User: The target is a bacterial EndoU nuclease domain-containing protein from Cyanobacteriota: MNNHSSGNIPSGVDVNSLSQINSQQRIHILDSDTTGGGHGPGRGISGKSEFPASWSDEQIINYISEVIQDPNSRWVQRTGQPGSKYTIAGKPVRWQIEGTRDSVNIRVIVEPDGRGIITAFPTNLPKNP

The starting design is a 92-residue minibinder: VTRRELLRFFRRELEAAMAAKGWSPEERRKALRILDSPEFQDELLRAVERFRRRIEGPGGRITRDFVRRNRPALSQLLRDLIALAMPDVPKF

Structure prediction before any mutation:
Amino acid sequence: MNNHSSGNIPSGVDVNSLSQINSQQRIHILDSDTTGGGHGPGRGISGKSEFPASWSDEQIINYISEVIQDPNSRWVQRTGQPGSKYTIAGKPVRWQIEGTRDSVNIRVIVEPDGRGIITAFPTNLPKNP
Amino acid sequence: VTRRELLRFFRRELEAAMAAKGWSPEERRKALRILDSPEFQDELLRAVERFRRRIEGPGGRITRDFVRRNRPALSQLLRDLIALAMPDVPKF
């Protein structure tokens, strides 16, 4: 018997698997890579929001994982026709997942049928200059 | 159609979509800078050609009739590519 009863999580998405954050995803989200990211506190990247300085890197990763698994988080399909798994361009559809921790709004971008977690960032905190 | 004509069509589609969803001036400026990027334009036009090939087969070209017949799909293709580039903006 599953332990969640979300009406928000899209059919067929395994949030337990999806919420596993590997080292490459961690580097992207916290430190950045050639494709973006860099939302870790103190990284100082122009135009990027940062998670609160009071949150350790591990707490940030745990909160992102929690937001993905939380049945109360809001799921919004970002690309493709509603209900599709792939866009017209042939790419896996992306979903955004929104939840709140310690008054910080967290958005996670995922490709459930592709690369898994793409990025995550706070949406109610200022971007670096 | 020419590359210039197709990009002008896409600019109109993007502007209409942003206006319909009430994007802020900052968000609109960023999206238009992305559309003006040669790298993005190349990706967009490759995606259009792949879409055309998928529905019409490998021979032929992007015609005005093709664009007219497929306007909703082409508009969605554009919105999808912009959305991939701008994860922090409102959904179209």

Where do they meet?

Model: Binder helices 3 and 4 lie against target loop residues, including Thr79, Gly80, Thr87, Ile88 and Lys91. The binder's C-terminal loop reaches target Arg78 and the strands carrying Ile109 and Phe121. None of these binders has been made or assayed; structures and outcomes alike are computed.

User: Would Arg54Asn in the binder help or hurt the interaction?

Model: Neither, really, in the prediction. Arg54, on helix 3, hydrogen-bonds to the backbone of target Ile88, while the shorter asparagine finds no lasting partner. That bond appears dispensable. The start remains the running best.

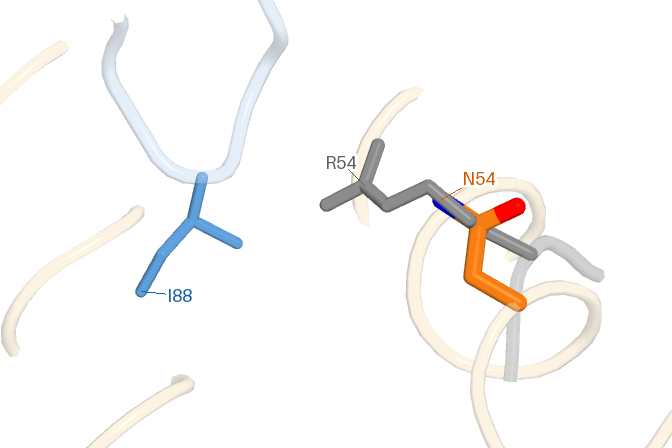
Arg54Asn beside target Ile88, with the old side chain gray, the new one orange and the target blue. Only one of the repeated predictions is pictured each time, with dashes for its possible hydrogen bonds; the description keeps to bonds found in a majority of the models.

User: Tighter or looser binding after Asp80Leu?

Model: Much looser, as modelled. Asp80, on helix 4, rests against target Thr79 and Thr87 and hydrogen-bonds to the Gly80 backbone. Leucine's side chain cannot make that bond, which may be why the design has no reliable pose.

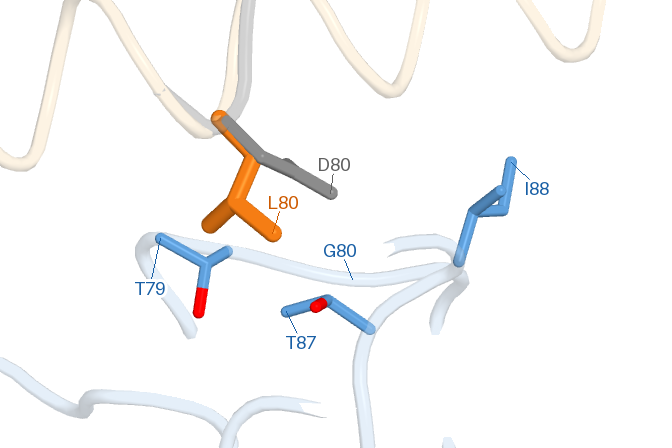
Asp80Leu laid onto the earlier pose, with target Thr79, Gly80 and Thr87.

User: Does Asp88Pro leave binding unchanged?

Model: No, predicted binding drops sharply. Asp88, in the binder's loop, touches target Phe121 and forms a salt bridge with target Lys127. Proline removes the charge and restricts the backbone; either could explain why the binder's placement becomes uncertain.

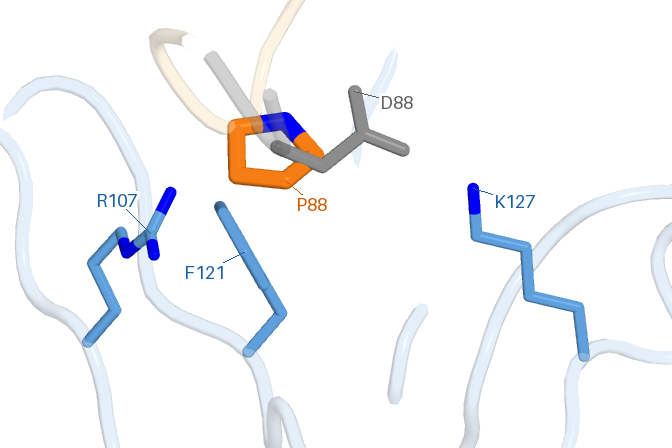
Asp88Pro laid onto the earlier pose, with target Arg107, Phe121 and Lys127.

User: Would Asp80Gln likely compromise the binder's hold?

Model: Yes, severely, according to the prediction, and no dependable pose emerges. Glutamine can hydrogen-bond but is longer and neutral, so polarity alone seems insufficient beside target Gly80.

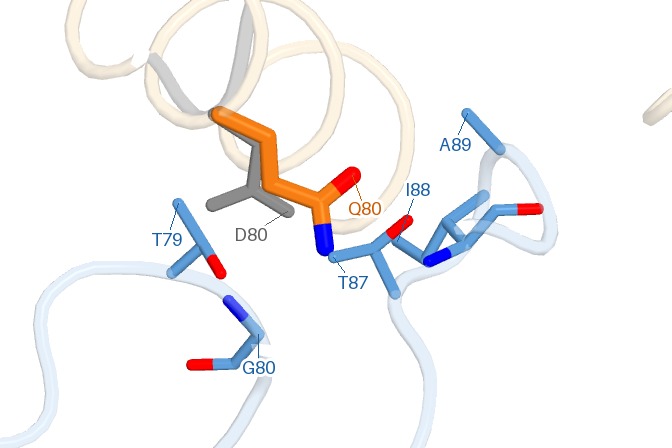
Asp80Gln laid onto the earlier pose, near target Thr79, Gly80 and Thr87.

User: Would Pro87Gln help or hurt?

Model: It is predicted to hurt badly. Binder Pro87 sits against target Ile109, whereas the glutamine design cannot be placed with confidence. Proline probably supplies both a compact nonpolar surface and a stiffer loop.

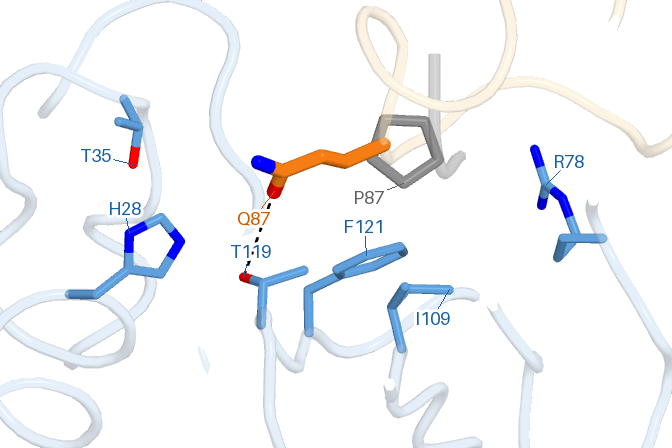
Pro87Gln among target Arg78, Ile109, Thr119 and Phe121.

User: Tighter or looser after Arg50Gln?

Model: Neither, really, as computed. Arg50, on helix 3, only grazes target Ala89, and glutamine makes no persistent contact, so there seems little to lose. The mutation is not kept.

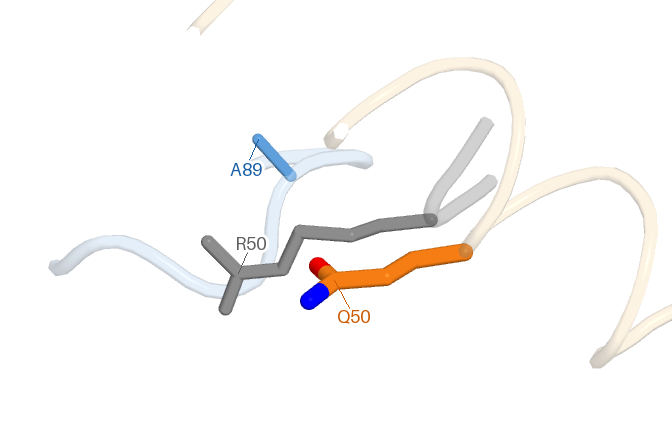
Arg50Gln beside target Ala89.

User: Does Arg54Glu/Pro87Arg leave binding unchanged?

Model: No, modelled binding falls steeply, with no trustworthy pose. One mutation reverses the charge beside target Ile88; the other puts a long, positive side chain where proline meets target Ile109. The earlier single mutations make position 87 the likelier cause, but this pair cannot settle that.

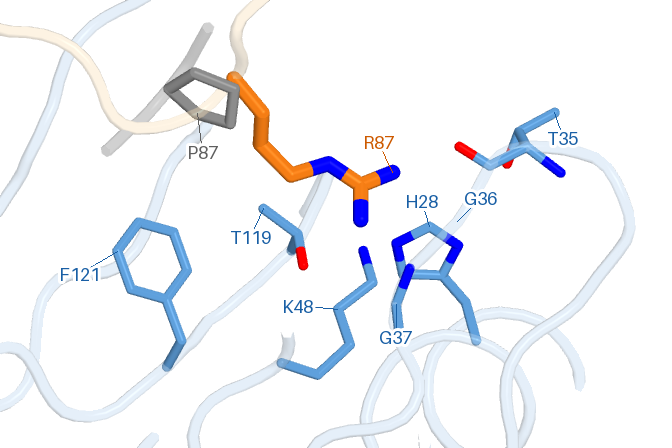
Pro87Arg laid onto the earlier pose, with target Lys48, Thr119 and Phe121.

User: Would Asp80Arg likely compromise the hold?

Model: Yes, a large loss is predicted, and the pose is unresolved. Arginine is bulky, positive and a hydrogen-bond donor, presumably a poor substitute for a small acceptor beside target Thr79, Gly80 and Thr87.

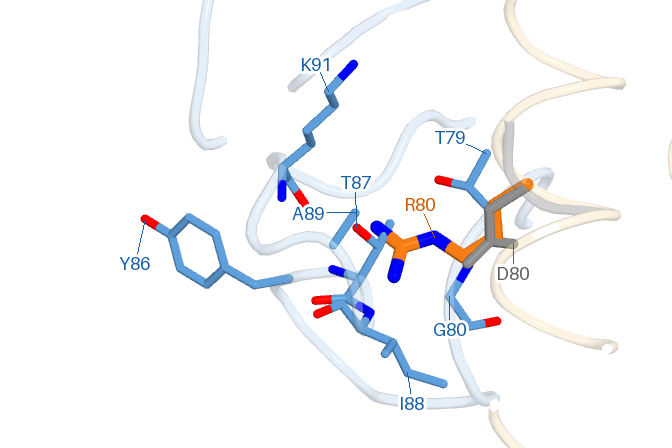
Asp80Arg laid onto the earlier pose, with target Thr79, Gly80, Thr87 and Lys91.

User: Would Phe51Met help or hurt?

Model: Hurt, in the prediction. Phe51, on helix 3, leans on target Ile88; with methionine, the binder's position is uncertain. Both are hydrophobic, so the rigid, broad ring may cover isoleucine better than a flexible chain does.

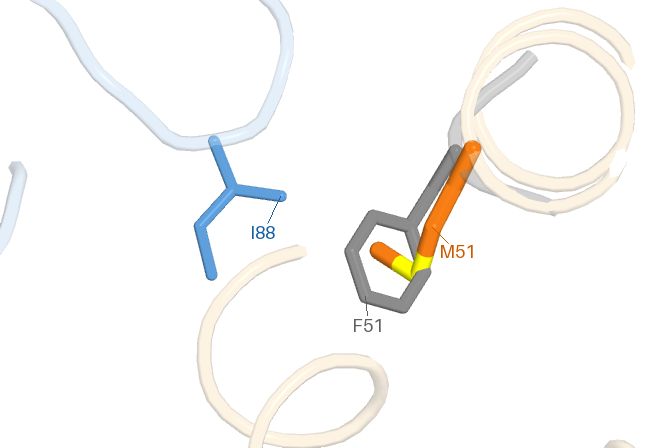
Phe51Met beside target Ile88.

User: Tighter or looser after Ala73Leu/Lys91Pro?

Model: Much tighter, as predicted, and this becomes the running best. On helix 4, Ala73 scarcely reaches target Ile88, while leucine packs against it. In the binder's loop, Lys91 touches target Val76, and proline keeps that contact while adding target Gln96. More buried nonpolar surface and a stiffer loop are both plausible reasons, but neither mutation can be credited separately.

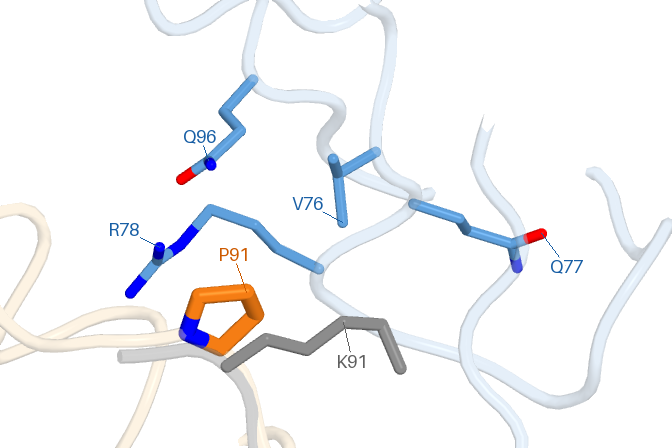
Lys91Pro with target Val76, Arg78 and Gln96.

User: Does Pro91Trp, on that new running best, leave binding unchanged?

Model: No, computed binding goes down. Tryptophan gives up proline's contacts with target Val76 and Gln96 and merely brushes Arg78. The binder shifts: its Pro87 trades target Ile109 for Ile118, and backbone hydrogen bonds to target Arg78 and Arg107 disappear. New contacts with target Ala89 and Lys48 apparently do not compensate, so proline stays.

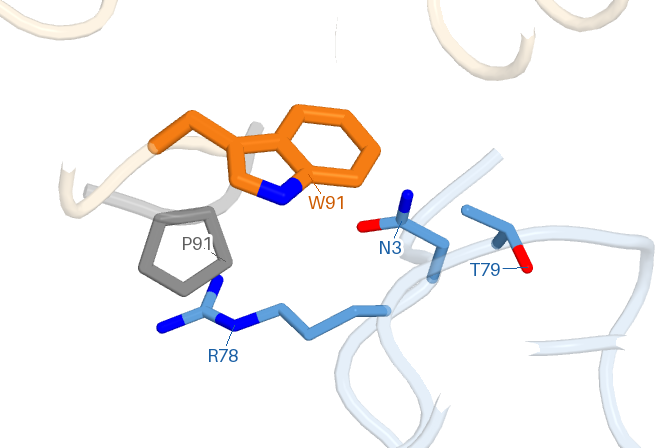
Pro91Trp, with the old binder laid onto the new pose, near target Arg78 and Thr79.

User: Would Asp88Glu likely compromise the hold?

Model: Unlikely; the predicted hold tightens greatly, making this the running best. Glutamate retains the contact with target Phe121, swaps the salt bridge from target Lys127 to Lys48, and both touches and hydrogen-bonds to target His39 and Thr119. One extra methylene seems to bring the carboxylate within reach of this polar cluster.

Nearby, binder Leu84 gains a backbone hydrogen bond to target Arg94. Binder Pro87 takes over from Met86 in bonding to target Arg78, while losing target Arg107 and Ile109.

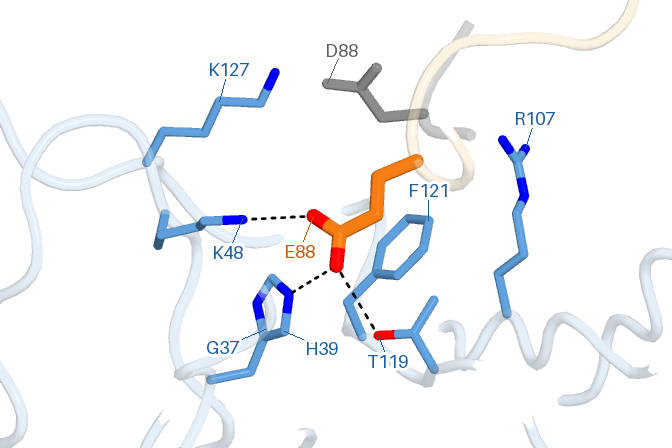
Asp88Glu among target His39, Lys48, Thr119, Phe121 and Lys127.

User: Would Leu77His/Glu88Leu help or hurt?

Model: Hurt considerably, as modelled. Histidine, on helix 4, still meets target Ile88 as Leu77 does. Binder Leu88 keeps target Phe121 and bonds through its backbone to target Arg107, but loses glutamate's polar network. The pose moves, drawing helix 4 toward target Gly80 and Gln81 and breaking binder Asp80's contact with target Thr87. Either mutation could contribute.

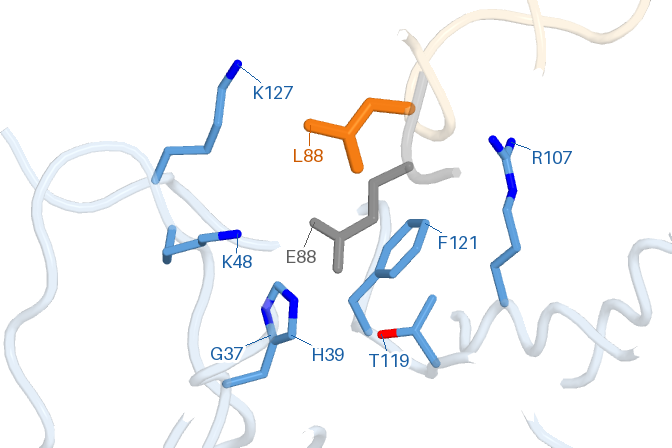
Glu88Leu with target His39, Lys48, Arg107 and Phe121.

User: Tighter or looser after Asp80Gln on the current running best?

Model: Far looser again in the prediction, without a credible pose. The gains elsewhere apparently cannot replace aspartate's fit against target Thr79, Gly80 and Thr87.

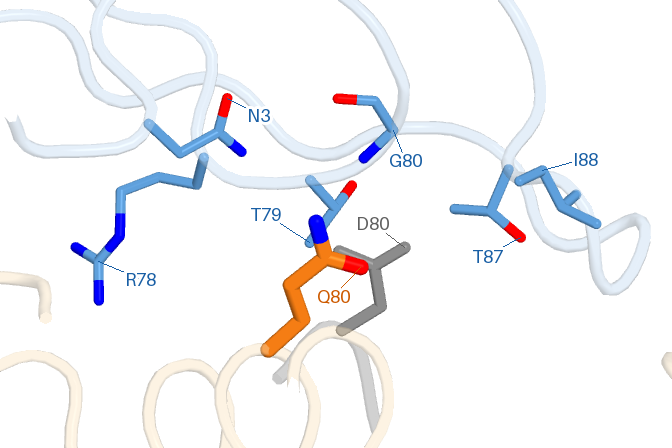
Asp80Gln near target Thr79, Gly80 and Thr87.

User: Does Asp80Glu/Glu88Gln leave binding unchanged?

Model: No, expected binding plunges, and the binder cannot be placed reliably. Position 80 keeps its charge but lengthens beside target Gly80; position 88 keeps its size but loses the charge that pairs with target Lys48. Both could matter, and their shares are unknown.

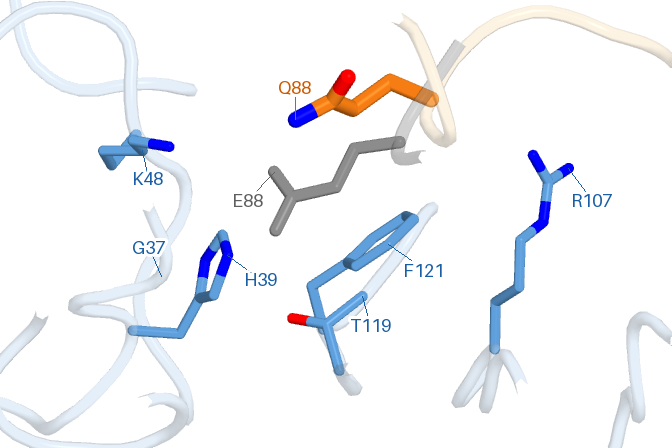
Glu88Gln with target His39, Lys48, Thr119 and Phe121.

User: Would Arg54Leu/Leu73Val likely compromise the hold?

Model: Yes, the modelled hold weakens. Binder Leu54 loses arginine's hydrogen bond to target Ile88, although binder Arg50 gains one to the target's Ala89 backbone. Binder Val73 still touches Ile88. Since Arg54Asn loses the same bond harmlessly, thinner coverage by valine is a possible cause, but it is not isolated here.

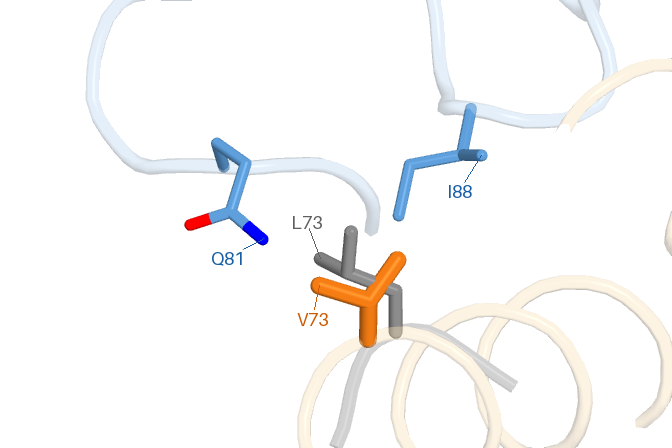
Leu73Val beside target Gln81 and Ile88.

User: Would Glu88Leu alone help or hurt?

Model: It is predicted to hurt greatly. Leucine again touches target Phe121 and makes a backbone bond to target Arg107, but the links to target His39, Thr119 and Lys48 vanish. Neighbouring contacts rearrange too, with binder Leu84 losing its bond to target Arg94. A large loss thus needs no mutation at position 77, suggesting that nonpolar contact cannot replace the carboxylate.

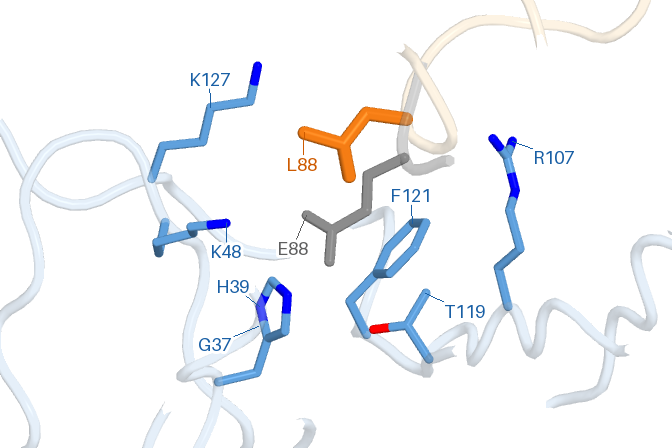
Glu88Leu among target His39, Lys48, Arg107, Thr119 and Phe121.

User: Tighter or looser after Leu84Glu?

Model: Tighter, as computed, and the mutation is kept. Leu84, on helix 4, lies against target Lys91 and Arg94, with a backbone hydrogen bond to the latter. Glutamate preserves all this and adds a salt bridge to that lysine, so an acid probably suits this positive patch better.

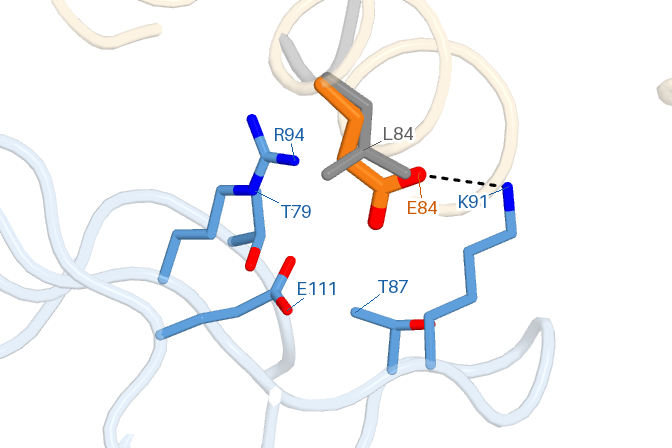
Leu84Glu beside target Lys91 and Arg94.

User: Which design is best overall?

Model: The one carrying Ala73Leu/Leu84Glu/Asp88Glu/Lys91Pro. It is predicted to bind far better than the start, and its interface is modelled with confidence.

Its sequence is: VTRRELLRFFRRELEAAMAAKGWSPEERRKALRILDSPEFQDELLRAVERFRRRIEGPGGRITRDFVRRNRPLLSQLLRDLIAEAMPEVPPF

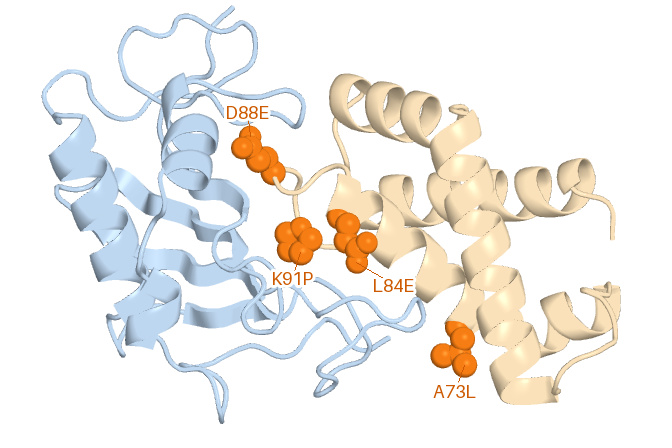
The final complex, with the target pale blue, the binder pale orange and the side chains that differ from the start as orange spheres.

User: What does this target want from a binder?

Model: The predictions favor three well-placed acids on the binder: a short Asp80 against target Thr79, Gly80 and Thr87; Glu84 beside target Lys91 and Arg94; and Glu88 reaching target His39, Lys48 and Thr119. They also favor hydrophobic cover for target Ile88, supplied by binder Phe51, Leu73 and Leu77.

In the binder's loop, they favor proline at 87, with nearby backbone groups bonding to target Arg78. Proline also fares better than tryptophan at 91, though it has no steady contact in the final model and its benefit over lysine is not separated from that of Leu73. Binder Glu43 pairs with target Lys91 but is never varied, while positions 50 and 54 each tolerate a neutral polar replacement.

The predictions argue against replacing binder Asp80 or Pro87, removing the acid at 88, trading the Phe51 ring for methionine, or putting a bulky aromatic at 91.